# Designing a minibinder for an LPD16 domain-containing protein

The surface this binder covers is a short helix and its flanking loops on an LPD16 domain-containing protein from an uncultured Oscillibacter species. It mixes hydrophobic side chains with acidic and basic ones. All structures and binding effects described here are computed predictions, and none is a laboratory result.

Target sequence: AEQAAWKIGWNAYLAVECGAGHWDYHLYDEKFNETKSGELEVVGCSINEVRDMVLFENKLERRSMTPTDHGMLMEKAAMREQEAQAEKRESVLGQLSALKSGQKDKPSPAPEKKHREESR

Starting binder, 70 residues: NEKEILEALLKLLREAKKNGIKISSETLKILFKAYLRIYSQMKKKGTLTEETAKMGEEIKDILFELLANQ

Computed backbone of the complex, before any changes:
């Protein structure tokens, strides 16, 4: 399947993959946390045109973009996701440990970000 | 005809840039999607030329520039 990735400036990455009848994209920060993802149904567009549409929709600059390895980006993102899940599990275990020692507290908010980047 | 539409779009964008006309982000997104649709149709029909590819790149450059100047 057709796929490509780019470093956007110094603080973001974009990955694009061709799916069945659509394009999937993922945006990441400089530490490989996923900041946004989505699908685009664009028939007949090249992957570079899809890239440009994602950049435009998210107010990211084309001129700061450089190609990077899609496989390496996805691997780093997966490793970061595993770390985030482990951090989340450890936090839950810490909450359970606090309950076991006889103190009842509210659950901590998950440190998970699903917020879209809003402005420029 | 798609080439004529691309030419009209490019002319519009050049005038907006030249005259400092502000175009909303929403309208710019609509124009970008329209450009992609037209360009894709030209590719499907096999009517893209080096000339129209250059027009397409300039259209995108101006759209990004106008968006950045919001």
């Amino acid at each position: 399947a057709e796929q490509a990735a780019w470093k956007i400036g110094w603080n973001a990455y974009l990955a694009v993959e061709c799916g069945a009848g659509h394009w999937d994209y993922h945006l990441y920060d400089e530490k490989f946390n996923e900041t946004k993802s989505g699908e685009l149904e664009v028939v007949g567009c090249s992957i570079n045109e899809v890239r440009d549409m994602v950049l435009f929709e998210n107010k990211l600059e084309r001129r700061s973009m450089t190609p990077t390895d899609h496989g390496m980006l996805m691997e780093k993102a997966a490793m970061r996701e595993q770390e985030a899940q482990a951090e989340k599990r450890e936090s839950v275990l810490g909450q359970l440990s606090a309950l076991k020692s006889g103190q009842k507290d509210k659950p901590s908010p998950a440190p998970e970000k699903k917020h879209r980047e809003e402005s420029r | 005809n798609e080439k004529e539409i691309l030419e009209a779009l490019l002319k519009l964008l050049r005038e907006a840039k030249k005259n400092g006309i502000k175009i909303s982000s929403e309208t710019l997104k609509i124009l970008f999607k329209a450009y992609l649709r037209i360009y894709s149709q030209m590719k499907k029909k096999g009517t893209l030329t080096e000339e129209t590819a250059k027009m397409g790149e300039e259209i995108k450059d101006i759209l990004f520039e106008l968006l950045a100047n919001q």

The target helix presents E49, D52, M53, L55, F56 and E57, with G44 and C45 in the loop before it and K59 and R62 in the loop after. The binder meets them with its second and third helices. Each step mutates the current lead, meaning the best design so far.

1. What happens when the binder takes F32D in helix 2 and L67I in helix 3? Predicted binding is much weaker. Binder F32 originally rests against target D52, M53 and F56, and binder L67 against target F56 and K59. The mutant cannot be placed reliably. An aspartate beside an acid and hydrophobic side chains is a plausible cause, though either mutation could contribute.

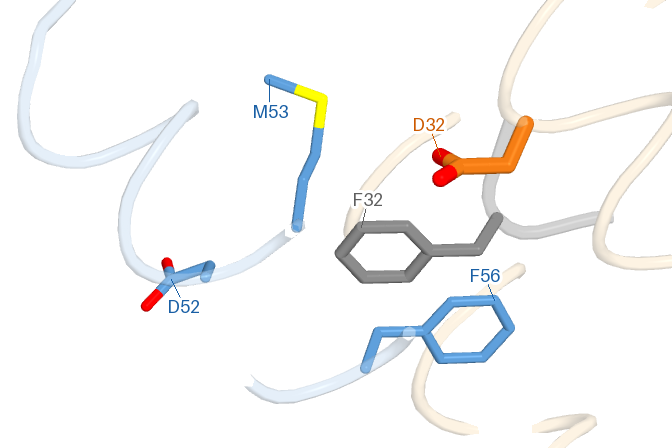
Binder mutation F32D near target D52, M53 and F56, with the old side chain in gray, the new one in orange and target residues in blue. The close-ups each come from a single predicted structure, whose polar contacts are dashed; the text follows the consensus of the predictions, so the two can differ.

2. How does F32I fare alone? The modelled interface deteriorates sharply, leaving no dependable arrangement of the two chains. Isoleucine is still hydrophobic, but its smaller, branched shape probably cannot cover target D52, M53 and F56 as the flat ring does.

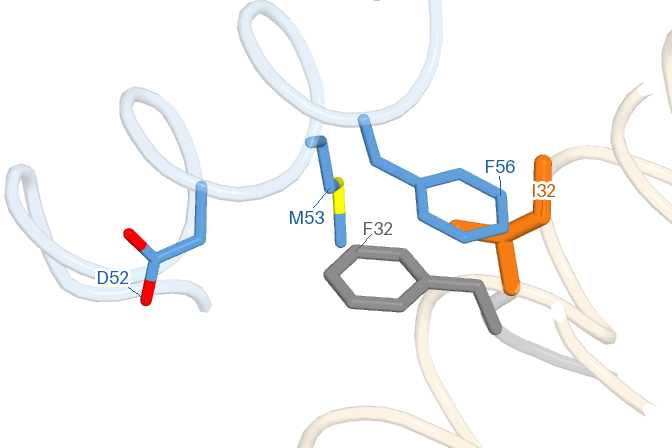
Binder mutation F32I beside target D52, M53 and F56.

3. What do E57D and L63M do in helix 3? They make predicted binding weaker. The binder's E57 forms a salt bridge with target R62, which the shorter aspartate loses, while methionine at binder position 63 touches target F56 just as leucine does. The lost charge pair may explain the result, but the mutations are not tested separately.

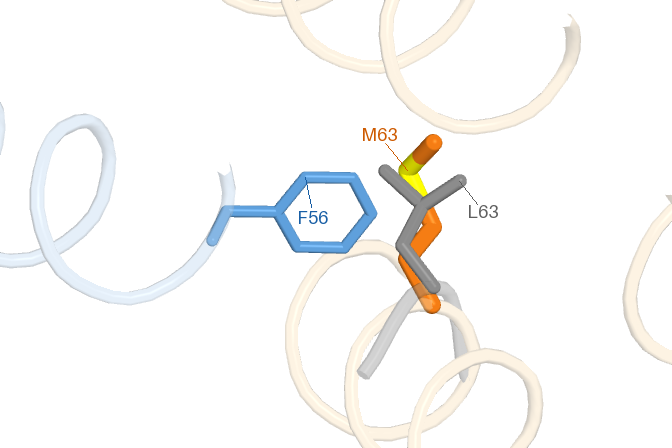
Binder mutation L63M next to target F56.

4. What about K33R in helix 2 with T52D in helix 3? Predicted binding is stronger, and both mutations enter the current lead. Like the lysine before it, binder R33 lies against target M53 and forms a salt bridge with target E57. Binder position 52 has no lasting target contact before or after. Arginine's broad charged group may suit the glutamate better, but the contacts do not reveal which mutation helps or why.

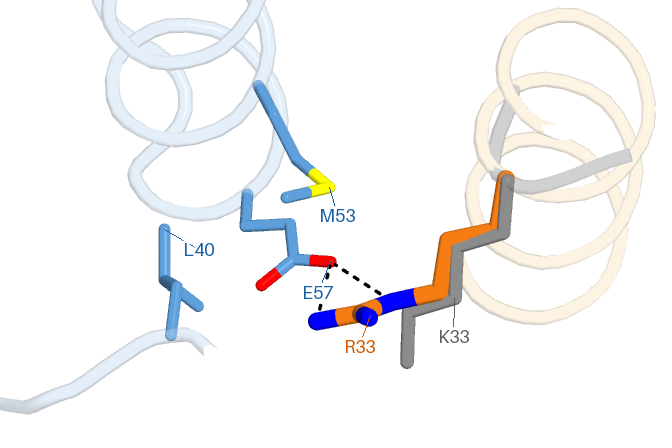
Binder mutation K33R with target L40, M53 and E57.

5. How does helix 2 respond to L28Q and K29F? The modelled interface deteriorates greatly. Binder position 28 still meets target F56, and position 29 still meets target F56 and E57. Farther away, binder S40 loses its hydrogen bond to the target G44 backbone, and binder K43 loses its salt bridge to target E49. That glutamate now pairs with binder K60 and sits near the like-charged binder E57, suggesting that the binder has shifted.

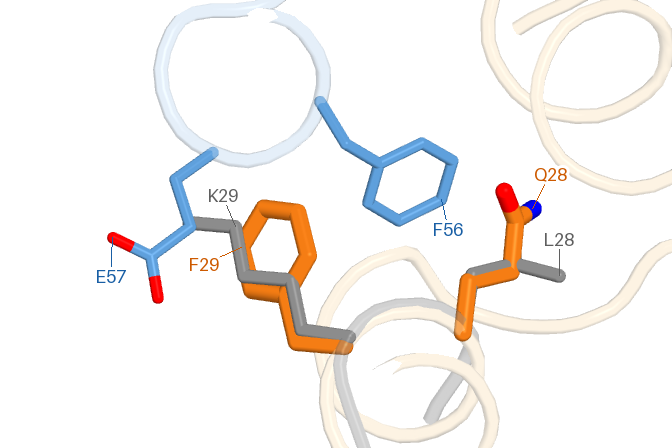
Binder mutations L28Q and K29F beside target F56 and E57.

6. What follows from L28F and K43R, both in helix 2? Predicted binding is far weaker. In the current lead, binder L28 touches target F56, while binder K43 hydrogen-bonds to the target G44 backbone and pairs with target E49. Both replacements keep the general chemistry but add bulk. Crowding is possible, although the mutant's placement is too uncertain to show it.

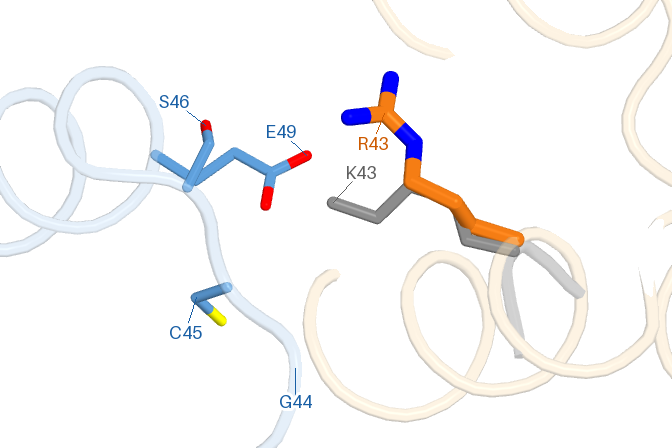
Binder mutation K43R, laid onto the earlier design's pose, near target G44, C45, S46 and E49.

7. Where do F32V and F64E take the design? To much weaker predicted binding, with no trustworthy model of the complex. Binder F64, in helix 3, normally nestles among target D52, L55, F56 and R62. Glutamate would put a charge into that partly hydrophobic site while valine shrinks binder position 32, so both may strip cover from target F56.

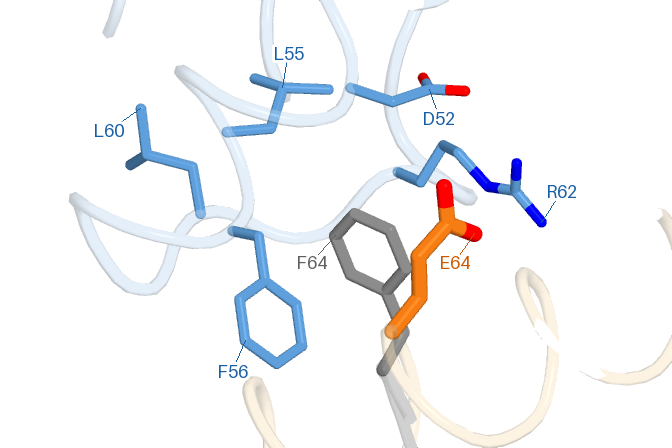
Binder mutation F64E, overlaid on the earlier pose, among target D52, L55, F56, L60 and R62.

8. What is the effect of S40A in helix 2? The modelled interface improves, and the mutation joins K33R and T52D in the current lead. Serine touches target G44 and hydrogen-bonds to its backbone, whereas alanine keeps only the close contact. Alanine favors helices and has no hydroxyl to pull away from water, which may outweigh the lost bond.

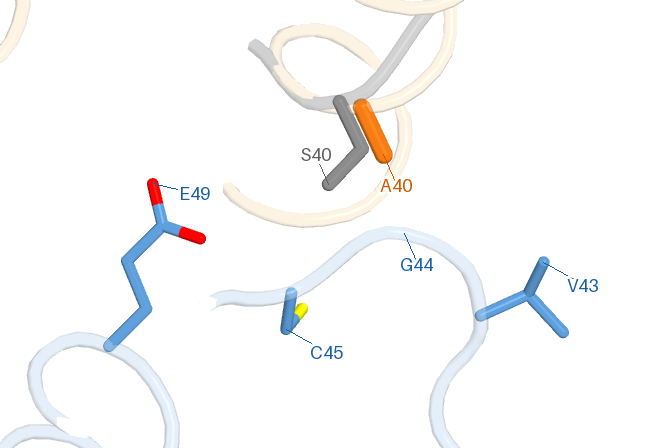
Binder mutation S40A facing target V43, G44, C45 and E49.

9. How do L63K and F64W fare together in helix 3? Predicted binding becomes far weaker. Both original side chains contact target F56, and the mutant finds no convincing position on the target. Lysine would bring a charge to that ring, and tryptophan may be too large for the site between target L55 and R62. This step cannot separate the two effects.

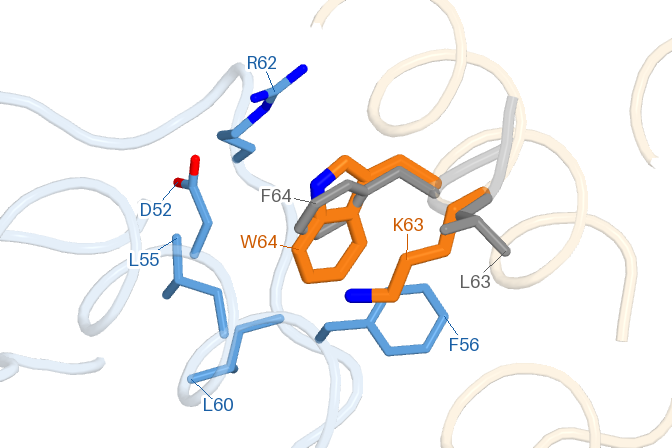
Binder mutations L63K and F64W, overlaid on the earlier pose, with target D52, L55, F56, L60 and R62.

10. What does F32L do? The modelled interface deteriorates severely. Leucine keeps the contact with target F56 but no longer reaches target D52 or M53. Since this is the only mutation, it suggests that the breadth of the phenylalanine ring matters beyond its hydrophobicity.

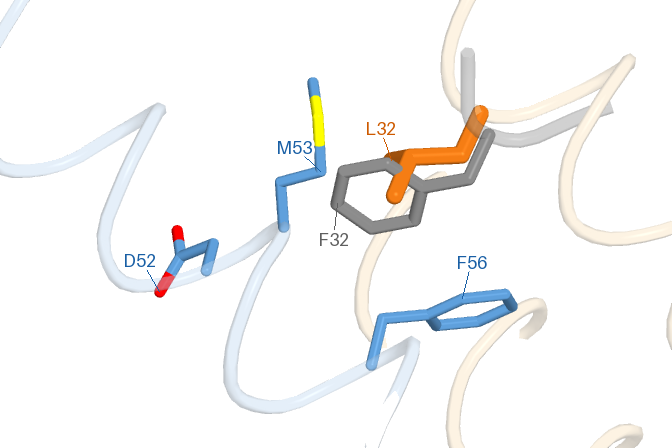
Binder mutation F32L against target D52, M53 and F56.

11. What comes of K60A and L63F in helix 3? Much weaker predicted binding. Alanine removes binder K60's positive charge from beside target R62, which it only grazes, but also gives up the salt bridge to target D52. Binder F63 still meets target F56. Meanwhile binder L36, A40 and K43 lose contacts with target G44 and C45, so the disturbance appears to spread to helix 2.

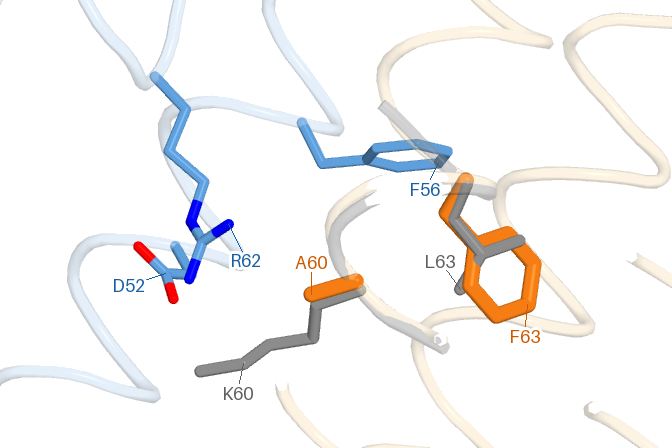
Binder mutations K60A and L63F near target D52, F56 and R62.

12. What difference does the added hydroxyl of F64Y make? Predicted binding is far weaker. Tyrosine hydrogen-bonds to the backbone of target D52 and F56, yet loses the ring's packing against target D52 and L55. Binder K43 also loses its bond to target G44. The hydroxyl probably displaces the ring, at a cost the new hydrogen bonds do not repay.

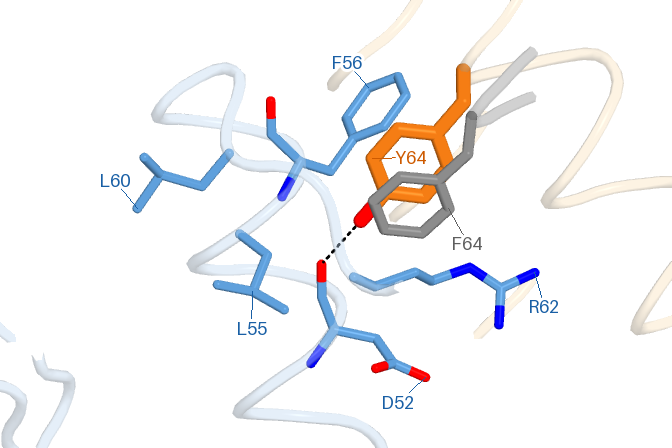
Binder mutation F64Y among target D52, L55, F56, L60 and R62.

13. How does the pairing of F32A and L67D turn out? The modelled interface deteriorates. Alanine touches target M53 and F56 but misses target D52, while aspartate stays against target F56 and forms a salt bridge with target K59. Binder S25 and Y35 gain hydrogen bonds to target K59 and E49, respectively, as binder K29, R33 and A40 lose packing contacts. The new polar contacts may explain why the setback is smaller than in the earlier steps at position 32.

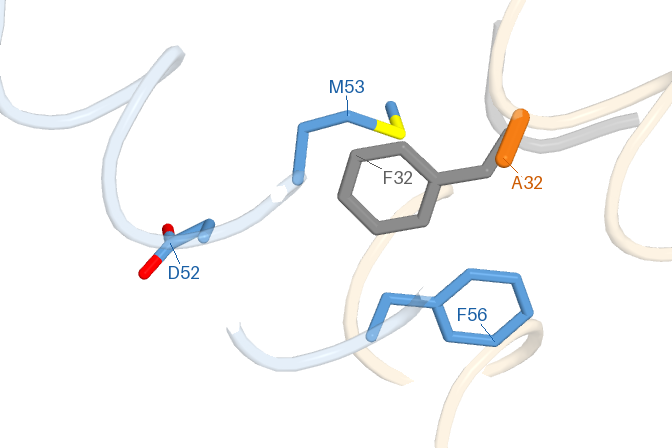
Binder mutation F32A beside target D52, M53 and F56.

14. What happens with S25W and R33Y in helix 2? Predicted binding is essentially unchanged, so the current lead stays. Binder S25 only brushes target K59, whereas tryptophan lies across target F56, E57 and K59. Tyrosine keeps the contact with target M53, reaches target V42 and replaces the salt bridge to target E57 with a hydrogen bond. The added packing may simply offset the lost charge pair.

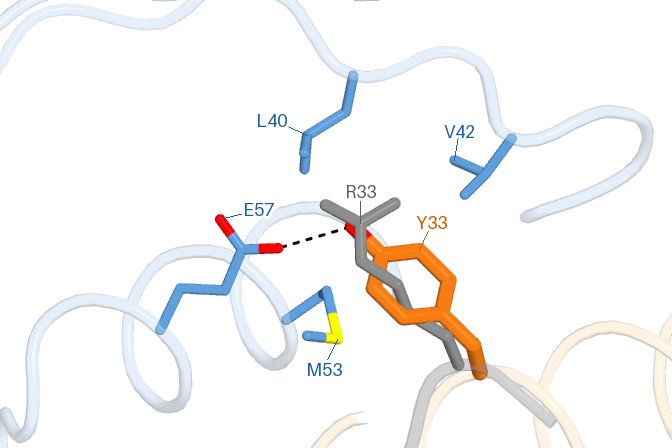
Binder mutation R33Y with target L40, V42, M53 and E57.

15. And R33F alone? Here the modelled interface deteriorates sharply. Phenylalanine still touches target M53 but offers target E57 no polar partner. Binder L36 also loses target C45 and M53, and binder A40 loses target G44. Lysine, arginine and tyrosine all engage that glutamate, which suggests the interaction matters, although tyrosine is tested only alongside S25W.

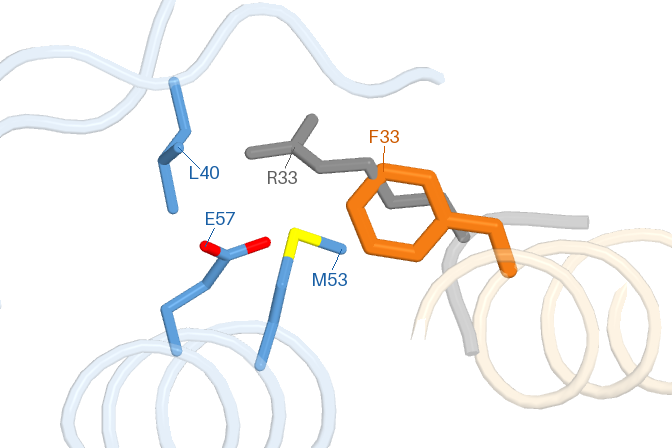
Binder mutation R33F near target L40, M53 and E57.

16. What do L36V and L63D bring? Predicted binding is much weaker, and the binder's position becomes uncertain. Binder L36, in helix 2, spans target C45, E49 and M53, a reach valine may lack. Aspartate at binder position 63 would set a charge against target F56. Either could be responsible.

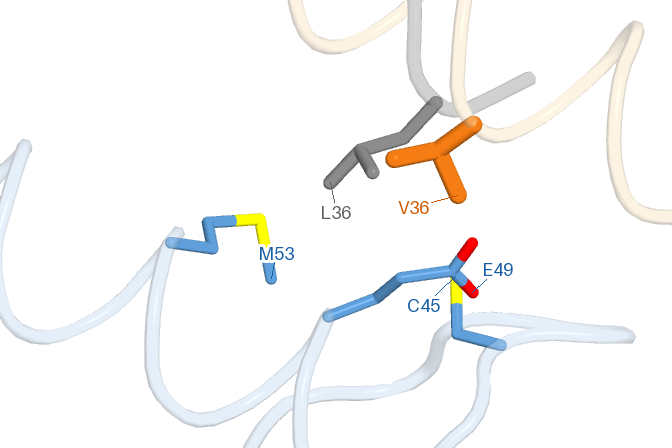
Binder mutation L36V, overlaid on the earlier pose, near target C45, E49 and M53.

17. How does L63K behave by itself? The modelled interface deteriorates drastically, with no reliable fit between the chains. Lysine's charged tip is probably a poor substitute for leucine against target F56. This mutation alone is enough to give an outcome like that of step 9, so the effect of F64W remains unknown.

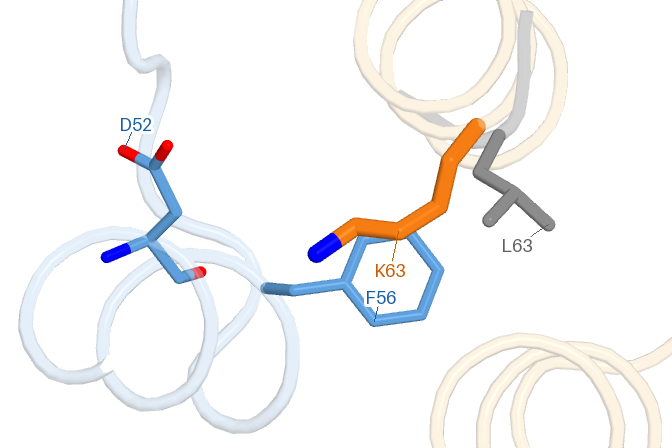
Binder mutation L63K, overlaid on the earlier pose, beside target D52 and F56.

18. What is the result of F32E? Predicted binding is far weaker, and the new contacts cannot be read with confidence. Glutamate would remove the ring from target M53 and F56 and bring a negative charge close to target D52, likely combining lost packing with repulsion.

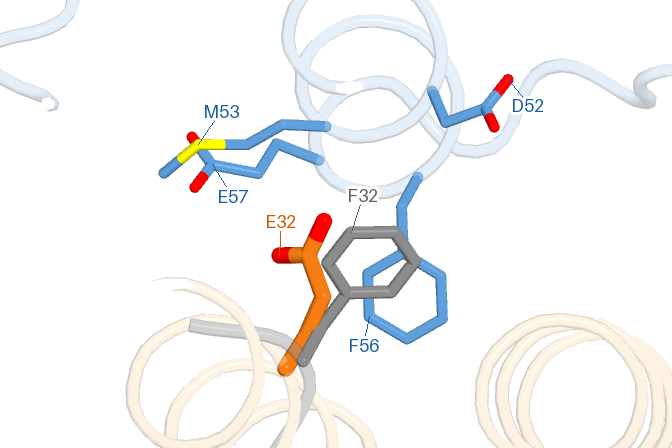
Binder mutation F32E with target D52, M53, F56 and E57.

The best design overall is the one from step 8, carrying K33R, T52D and S40A. Its interface is modelled with confidence, and its predicted binding is stronger than that of the starting binder.

Final sequence: NEKEILEALLKLLREAKKNGIKISSETLKILFRAYLRIYAQMKKKGTLTEEDAKMGEEIKDILFELLANQ

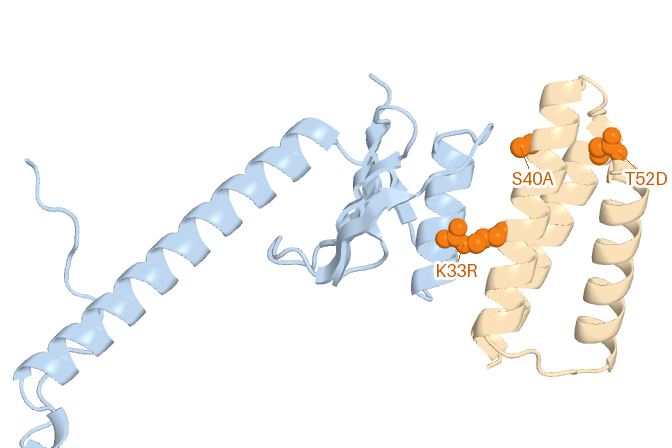
The whole final complex, with the target in pale blue, the binder in pale orange and the side chains changed by K33R, T52D and S40A as orange spheres.

Against this target, the predictions favor a closely fitted hydrophobic center. Binder L28, F32, L63, F64 and L67 surround target F56, and binder L36 extends the cover over target M53 and C45. Phenylalanine is preferred at binder positions 32 and 64, where even F32L or F64Y carries a large predicted cost.

Around that center, the favored design matches charges: binder R33 with target E57, binder K43 with target E49, binder K60 with target D52, and binder E57 and D61 with target R62. Of these, position 33 has the most direct support, and it appears to need a long side chain with a hydrogen-bond donor. At binder position 40, facing target G44, alanine is favored over serine. The predictions argue against shrinking or charging binder F32, putting a charge at binder position 63, leaving target E57 without a polar partner, and trading snug packing at the center for extra hydrogen bonds.